A nanobody against a Gluconobacter Hint domain protein

A phenylalanine in a loop, just ahead of a short helix, marks the site studied here on a Hedgehog/Intein (Hint) domain-containing protein from Gluconobacter. Every structure and binding outcome described below is a computational prediction, not a measurement.

Target: MAATTITVGDVVKWRGSLHVIAEIQSGNAALCPVFPTRTIRHRADILIEFPDTLHLGLVDGALIRCEPFVFHNACKLTKDGSLSPALLCRMRRAIEREMDARRVEAGVAKYLVR

Starting nanobody: QVQLAESGGGLVQAGGSLRLSCAASGRGINLGDMGWFRQAPGKERDFVAGIDRDGRLRYYADSVKGRFTITRDNYKNTLYLQMDSLKPEDTAVYYCKGVGIPGSPSDTKTVWGQGTLVTVSS

Predicted starting complex, target first:
Amino acid sequence: MAATTITVGDVVKWRGSLHVIAEIQSGNAALCPVFPTRTIRHRADILIEFPDTLHLGLVDGALIRCEPFVFHNACKLTKDGSLSPALLCRMRRAIEREMDARRVEAGVAKYLVR
Amino acid sequence: QVQLAESGGGLVQAGGSLRLSCAASGRGINLGDMGWFRQAPGKERDFVAGIDRDGRLRYYADSVKGRFTITRDNYKNTLYLQMDSLKPEDTAVYYCKGVGIPGSPSDTKTVWGQGTLVTVSS
């Protein structure tokens, strides 16, 4: 059977790095990268904390950068775990905040550009 | 390679207590977060309790809060689960899980034990 088993909140591995599926649409996925660091370097970073670190096998802690990018051909992704409902909720809220901020910034930039 | 071995399971009457142990062995033992999971017949494996690397943070499934206590002894590389006020619903095979160490030549970031059976009779 060739049916996909992935869904929103699943963790997948791509090019040696973990990613979280934020959305699936029309055979594509929106992915948020997971970085193996506790050092926040982006406003959309949220820390993955215990007990999710236990469930996902993350030794040194990690963060999700809630800035999704489109991955084409989502059927090629395979599940490597799933977020807890609480962490999934936190990720979705962080994505919404980032998208809202970008909309405001785009509006401001439009008025300032010559 | 690190191996986990559970012990302390058995048959106990409802209201009784058991203490499970999970001993880590092998070359270069250095485990991070650890936890206990259980699987009742015909059901999926469920989370029971977890403890972080330093033993400072503990997390319990709602069904066991106030009855079970997770601890770890990092000198002995051993994880414990004290189970008090046992109920027939606690009957399951109990599994120990550990998260592997960065830079360790482990096949996985996750290590599981073989399990120990706990049966709680009414």

Numbering runs sequentially along each chain, not by an antibody scheme. In the starting model, the binder's Asp33, Asp52, Leu57 and Tyr59 gather around the target's Phe50. Framework residues Phe37 and Phe47 meet target His55, while Lys97 and Val99 of CDR3 engage the stretch from target Leu54 to Val59. This design is the first running best.

(1) The candidate modeled is G50Y, and it appears to impair binding severely. Gly50, in CDR2, lies just within reach of target Phe50 and Leu54. With tyrosine there, no reliable pose emerges, which suggests too little room for a ring.

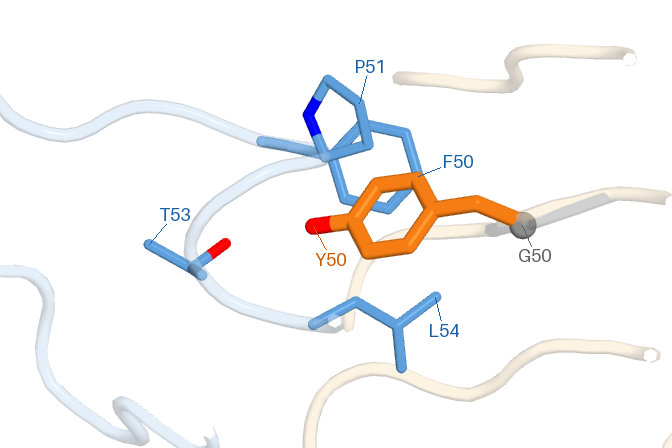
G50Y with target Phe50, Pro51, Thr53 and Leu54; old side chains are gray, new ones orange and target residues blue. Only one of the repeated predictions is pictured each time, with dashes for its possible hydrogen bonds; the discussion ignores those that don't recur across predictions.

(2) The R58T/P102L/K109R candidate is assessed next, and its predicted binding is on par with the running best. CDR2 position 58 grazes target Phe50 with either side chain. In CDR3, position 102 stays clear of the target, and 109 loses a faint contact with target Gly57. Binder Ile101 and Thr108 gain contact with target Val59, and Ser106 with target Pro36, but the replacements are not kept.

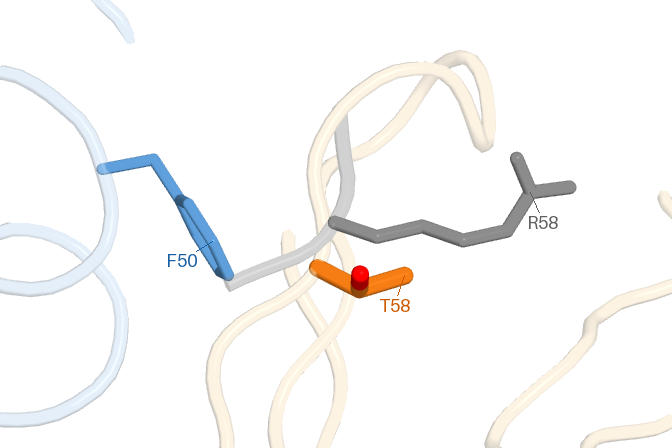
R58T beside target Phe50.

(3) Candidate G35V/R53K/G100Q, modeled against the target, shows a large loss in affinity. Arg53 in CDR2 had bonded to the backbone of target Val59 and paired with Asp60, while Gly35 (CDR1) and Gly100 (CDR3) skimmed target Leu54 and Val59, respectively. No dependable pose remains. Crowding at either glycine is plausible, though the effects cannot be separated.

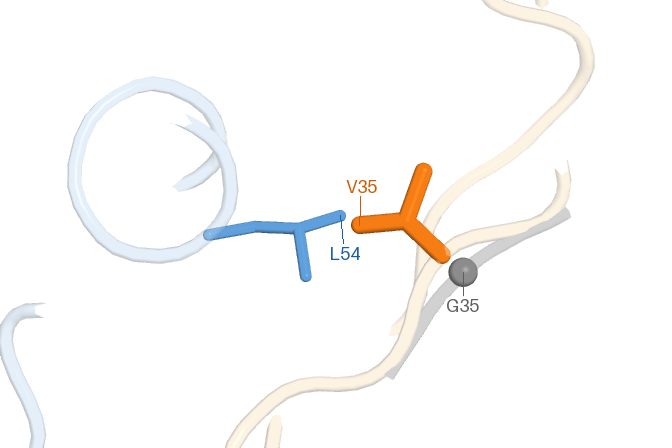
G35V beside target Leu54.

(4) Versus the running best, D33S/G50F is predicted to be a far weaker binder. Asp33, in CDR1, had rested on target Phe50 and Leu54 and hydrogen-bonded to Thr53; the candidate cannot be placed with confidence. Serine may contribute, but a second ring at binder position 50 again points to crowding.

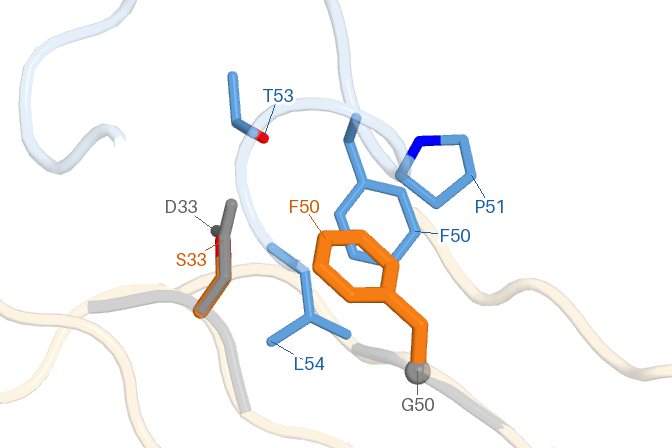
D33S/G50F with target Phe50, Pro51, Thr53 and Leu54.

(5) Against the target, G50V/R53N/V99H is predicted to perform much worse than the running best, and its pose is unresolved. Asparagine cannot reproduce Arg53's salt bridge, and histidine brings a polar ring to where Val99 met target Leu54, Gly57 and Val59. Either could matter, although every enlargement of Gly50 has now accompanied a large drop.

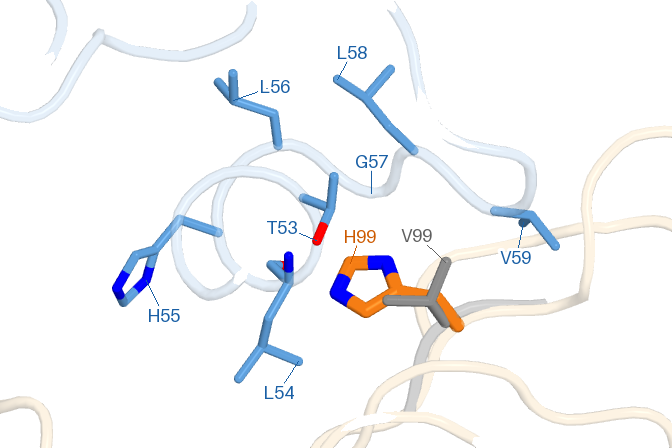
V99H with the target stretch from Thr53 to Val59.

(6) The L57P candidate is predicted to bind less avidly than the running best. Leu57 in CDR2 lies against target Phe50, whereas proline makes no lasting contact and may also distort the loop. Binder Phe37 loses its contact with target His55 as well.

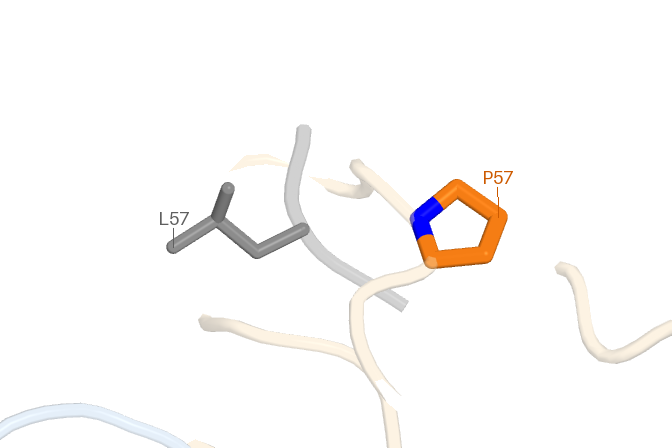
L57P, with no target residue near enough to be drawn.

(7) Modeled here is R58T/K109R, which appears to enhance binding and becomes the running best. Thr58 grazes target Phe50 as arginine did, and Arg109 now reaches target Leu18, although binder Phe37 leaves target His55. Neither replacement can be credited alone. The pair differs from the second candidate only in retaining Pro102, which suggests that proline suits CDR3 better than leucine there.

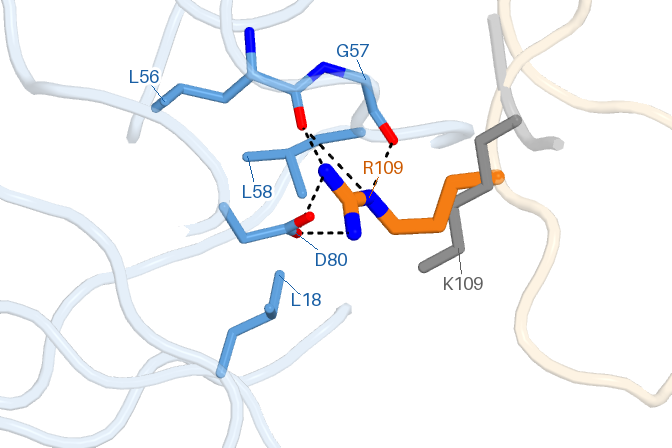
K109R with target Leu18, Leu56, Gly57, Leu58 and Asp80.

(8) When R109F is assessed, its computed binding is stronger than that of the running best, and it is carried forward. Phe109 gives up the contact with target Leu18 and makes no stable new one, so the benefit is presumably indirect. Binder Asp33 gains a hydrogen bond to the backbone of target Leu54, Phe37 returns to target His55, and Pro105 meets target Thr37. Meanwhile, the Arg53 salt bridge and Val99's contact with target Val59 disappear.

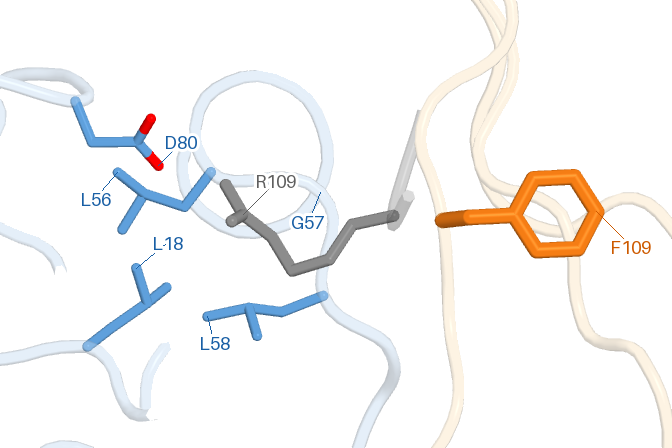
R109F with target Leu18, Leu56, Gly57, Leu58 and Asp80.

(9) Candidate L57Y/V99I/T108M gives a steep loss in predicted affinity, with no trustworthy pose. Leu57 had covered target Phe50, and Val99 target Leu54 and Gly57. Thr108 had touched target Val59 and hydrogen-bonded to the backbone of Gly57. All three side chains grow and the threonine hydroxyl is removed, so overpacking or a lost bond could be responsible.

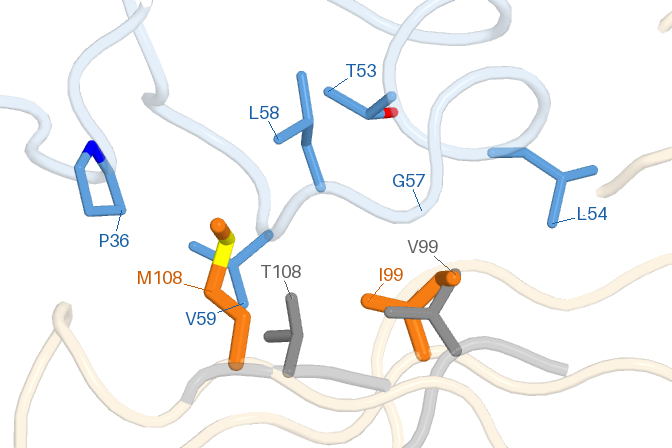
V99I/T108M with target Pro36, Thr53, Leu54, Gly57, Leu58 and Val59.

(10) Compared with the running best, D52N is expected to be an equally good binder, and it is not adopted. Both side chains lie against target Phe50 from CDR2. Their shapes are nearly the same, so the negative charge seems dispensable.

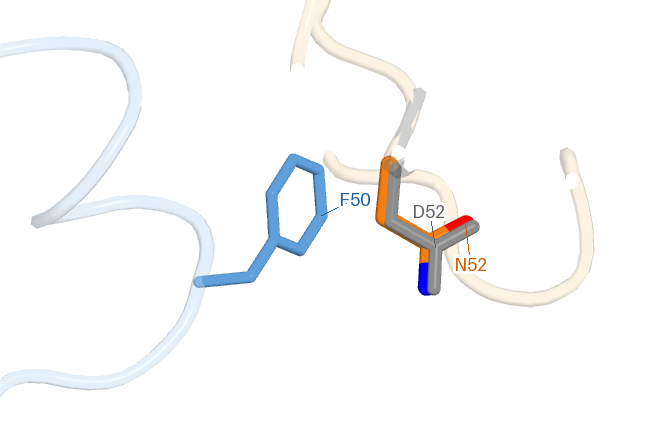
D52N beside target Phe50.

(11) In the model, D52V/T58F/K97S performs far worse than the running best and has no convincing pose. Lys97 had lain against target Leu54 and hydrogen-bonded to the backbone of Leu54 and His55. An amine suits the free carbonyls at a helix end, and serine is probably too short to reach them. The two CDR2 replacements near target Phe50 may share responsibility.

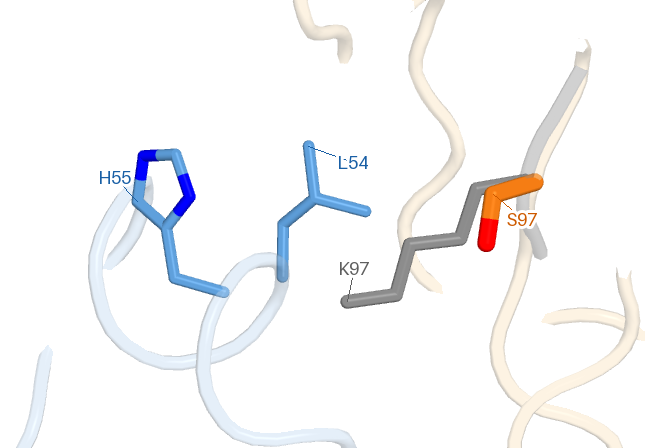
K97S with target Leu54 and His55.

(12) The I51F candidate is expected to bind less tightly than the running best. This CDR2 position only brushes target Phe50 before and after, while binder Pro105 parts from target Thr37. The local contacts do not explain the decline.

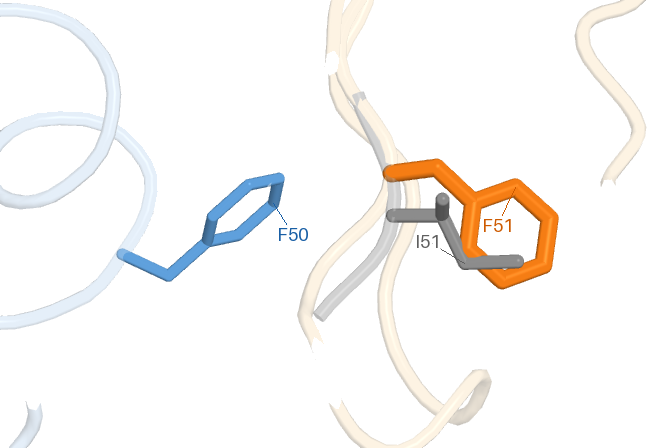
I51F beside target Phe50.

(13) The candidate modeled is D33Y/Y59Q, and it appears to impair binding. Tyr33 spreads across target Phe50, Thr53, Leu54, Val59 and Asp60, trading aspartate's hydrogen bonds for one to Asp60. In CDR2, Gln59 still touches target Phe50 and Pro51, but binder Asp52 loses Phe50. The wider reach may not make up for those bonds or for the aromatic ring removed at 59.

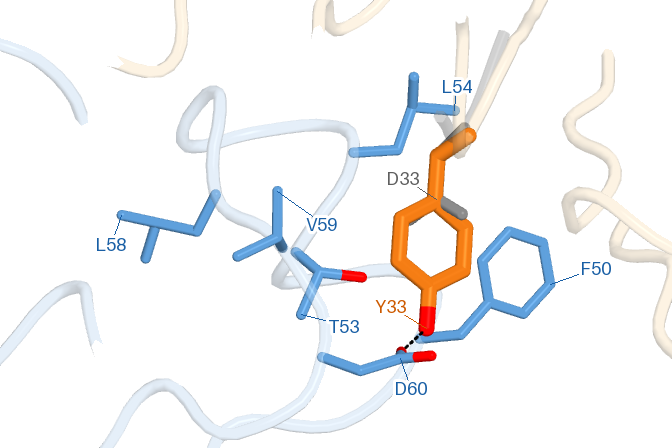
D33Y with target Phe50, Thr53, Leu54, Leu58, Val59 and Asp60.

(14) For L57M, predicted binding is weaker than that of the running best. Methionine preserves the contact with target Phe50, although binder Pro105 again leaves target Thr37. Taken with L57P, this suggests that leucine's branched shape fits the ring better than a flexible chain or a short, rigid one.

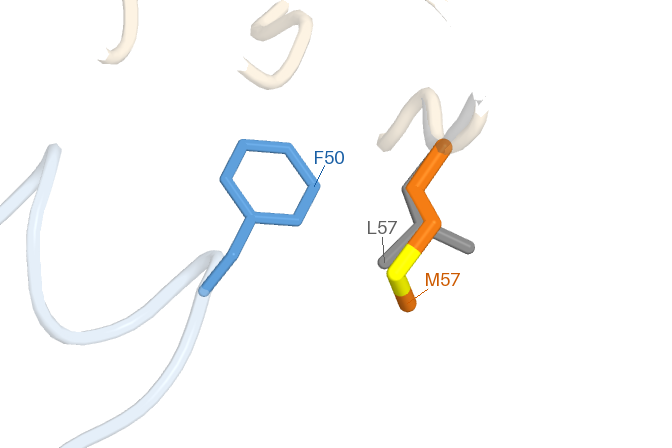
L57M beside target Phe50.

(15) Candidate D33P/T108V/T110D shows essentially no change in computed affinity and is set aside. Pro33 forgoes aspartate's hydrogen bonds but rests on target Phe50, Thr53, Leu54 and Val59. Val108 keeps target Val59 without the bond to Gly57, and CDR3 position 110 still only skirts target Gly57. Binder Val99 shifts from target Leu54 to Val59. Nonpolar contact may be offsetting the lost bonds.

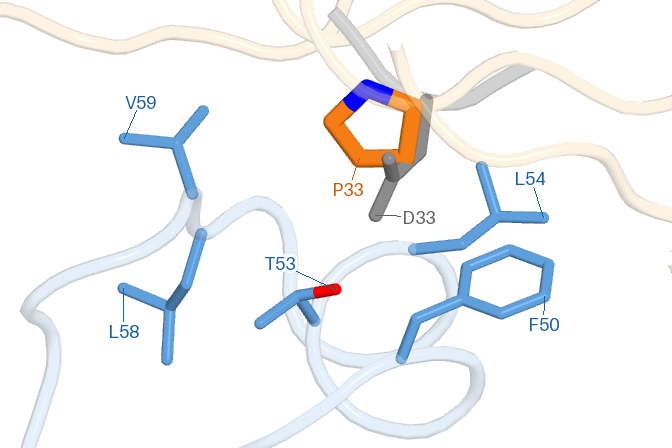
D33P with target Phe50, Thr53, Leu54, Leu58 and Val59.

(16) Versus the running best, D52S/P105D is computed to be a much weaker binder. Ser52 stays against target Phe50, but Asp105 in CDR3 abandons target Thr37 and scarcely reaches Pro36. Although Arg53 recovers its salt bridge, binder Asp33 loses its bond to target Leu54, Lys97 its packing there, and Phe37 its contact with target His55. Removing proline may loosen CDR3, though serine's part is not isolated.

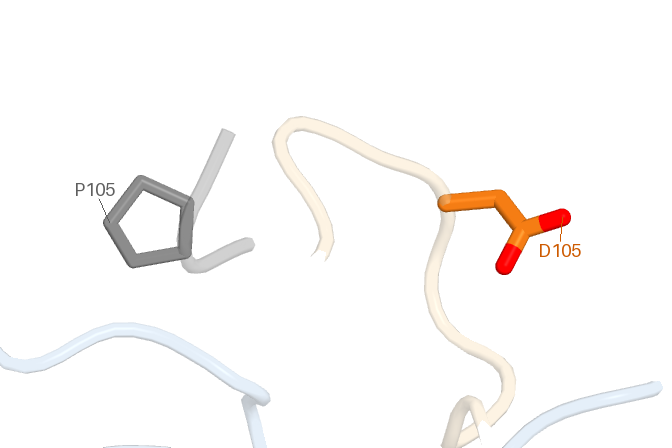
P105D, with no target residue near enough to be drawn.

(17) Against the target, D33P/G100A/F109R is predicted to perform better than the running best, and it is adopted. Pro33 lies against target Phe50, Thr53 and Leu54, exchanging hydrogen bonds for compact nonpolar contact. Positions 100 and 109 make no persistent contact before or after; binder Val99 loses target Leu54, and Pro105 loses target Thr37. Proline and alanine may stiffen their loops, but no single replacement can be credited, and the return to Arg109 shows that phenylalanine's earlier advantage does not make it essential.

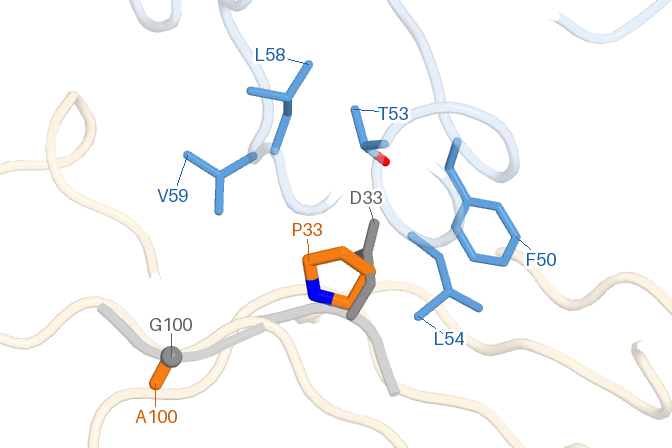
D33P/G100A with target Phe50, Thr53, Leu54, Leu58 and Val59.

This last candidate is the best overall, differing from the start by D33P/R58T/G100A/K109R. Its predicted binding is far better than the starting design's, and its modeled interface is of moderate confidence.

Final nanobody: QVQLAESGGGLVQAGGSLRLSCAASGRGINLGPMGWFRQAPGKERDFVAGIDRDGRLTYYADSVKGRFTITRDNYKNTLYLQMDSLKPEDTAVYYCKGVAIPGSPSDTRTVWGQGTLVTVSS

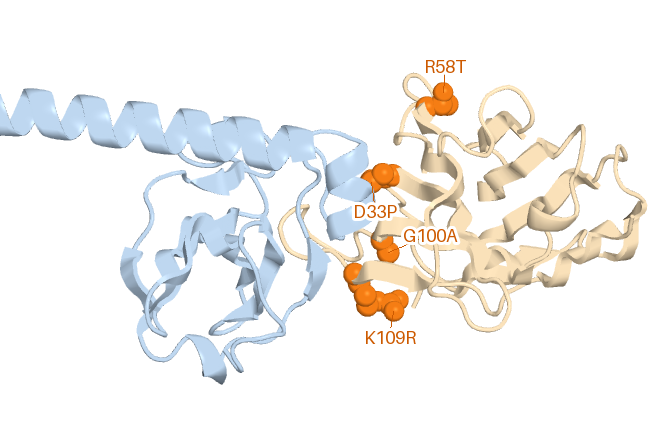
The final complex, with the target pale blue, the binder pale orange and side chains that differ from the start as orange spheres.

The predictions favor a close, largely nonpolar fit around target Phe50 and the adjoining helix. On the binder, that means a compact proline at 33, leucine at 57, aspartate or asparagine at 52, and Tyr59 over target Phe50 and Pro51. Phe37 and Phe47 supply aromatic contact with target His55, and Lys97 offers a long hydrogen-bond donor to the backbone of target Leu54 and His55. The following target loop, Gly57 to Val59, takes aliphatic contact from Val99 and Ile101 and a hydrogen bond from Thr108, while the small Ser106 meets target Pro36 and Thr37. Several of these residues are retained without having been tested alone.

The predictions argue against enlarging binder Gly50, placing an aromatic ring at 51, or exchanging Leu57 for proline or methionine. Less certainly, since these came in combination, they disfavor shortening Lys97, enlarging Val99 and replacing Pro102 or Pro105. A salt bridge to target Asp60 appears optional, and extra contacts alone do not ensure better predicted binding.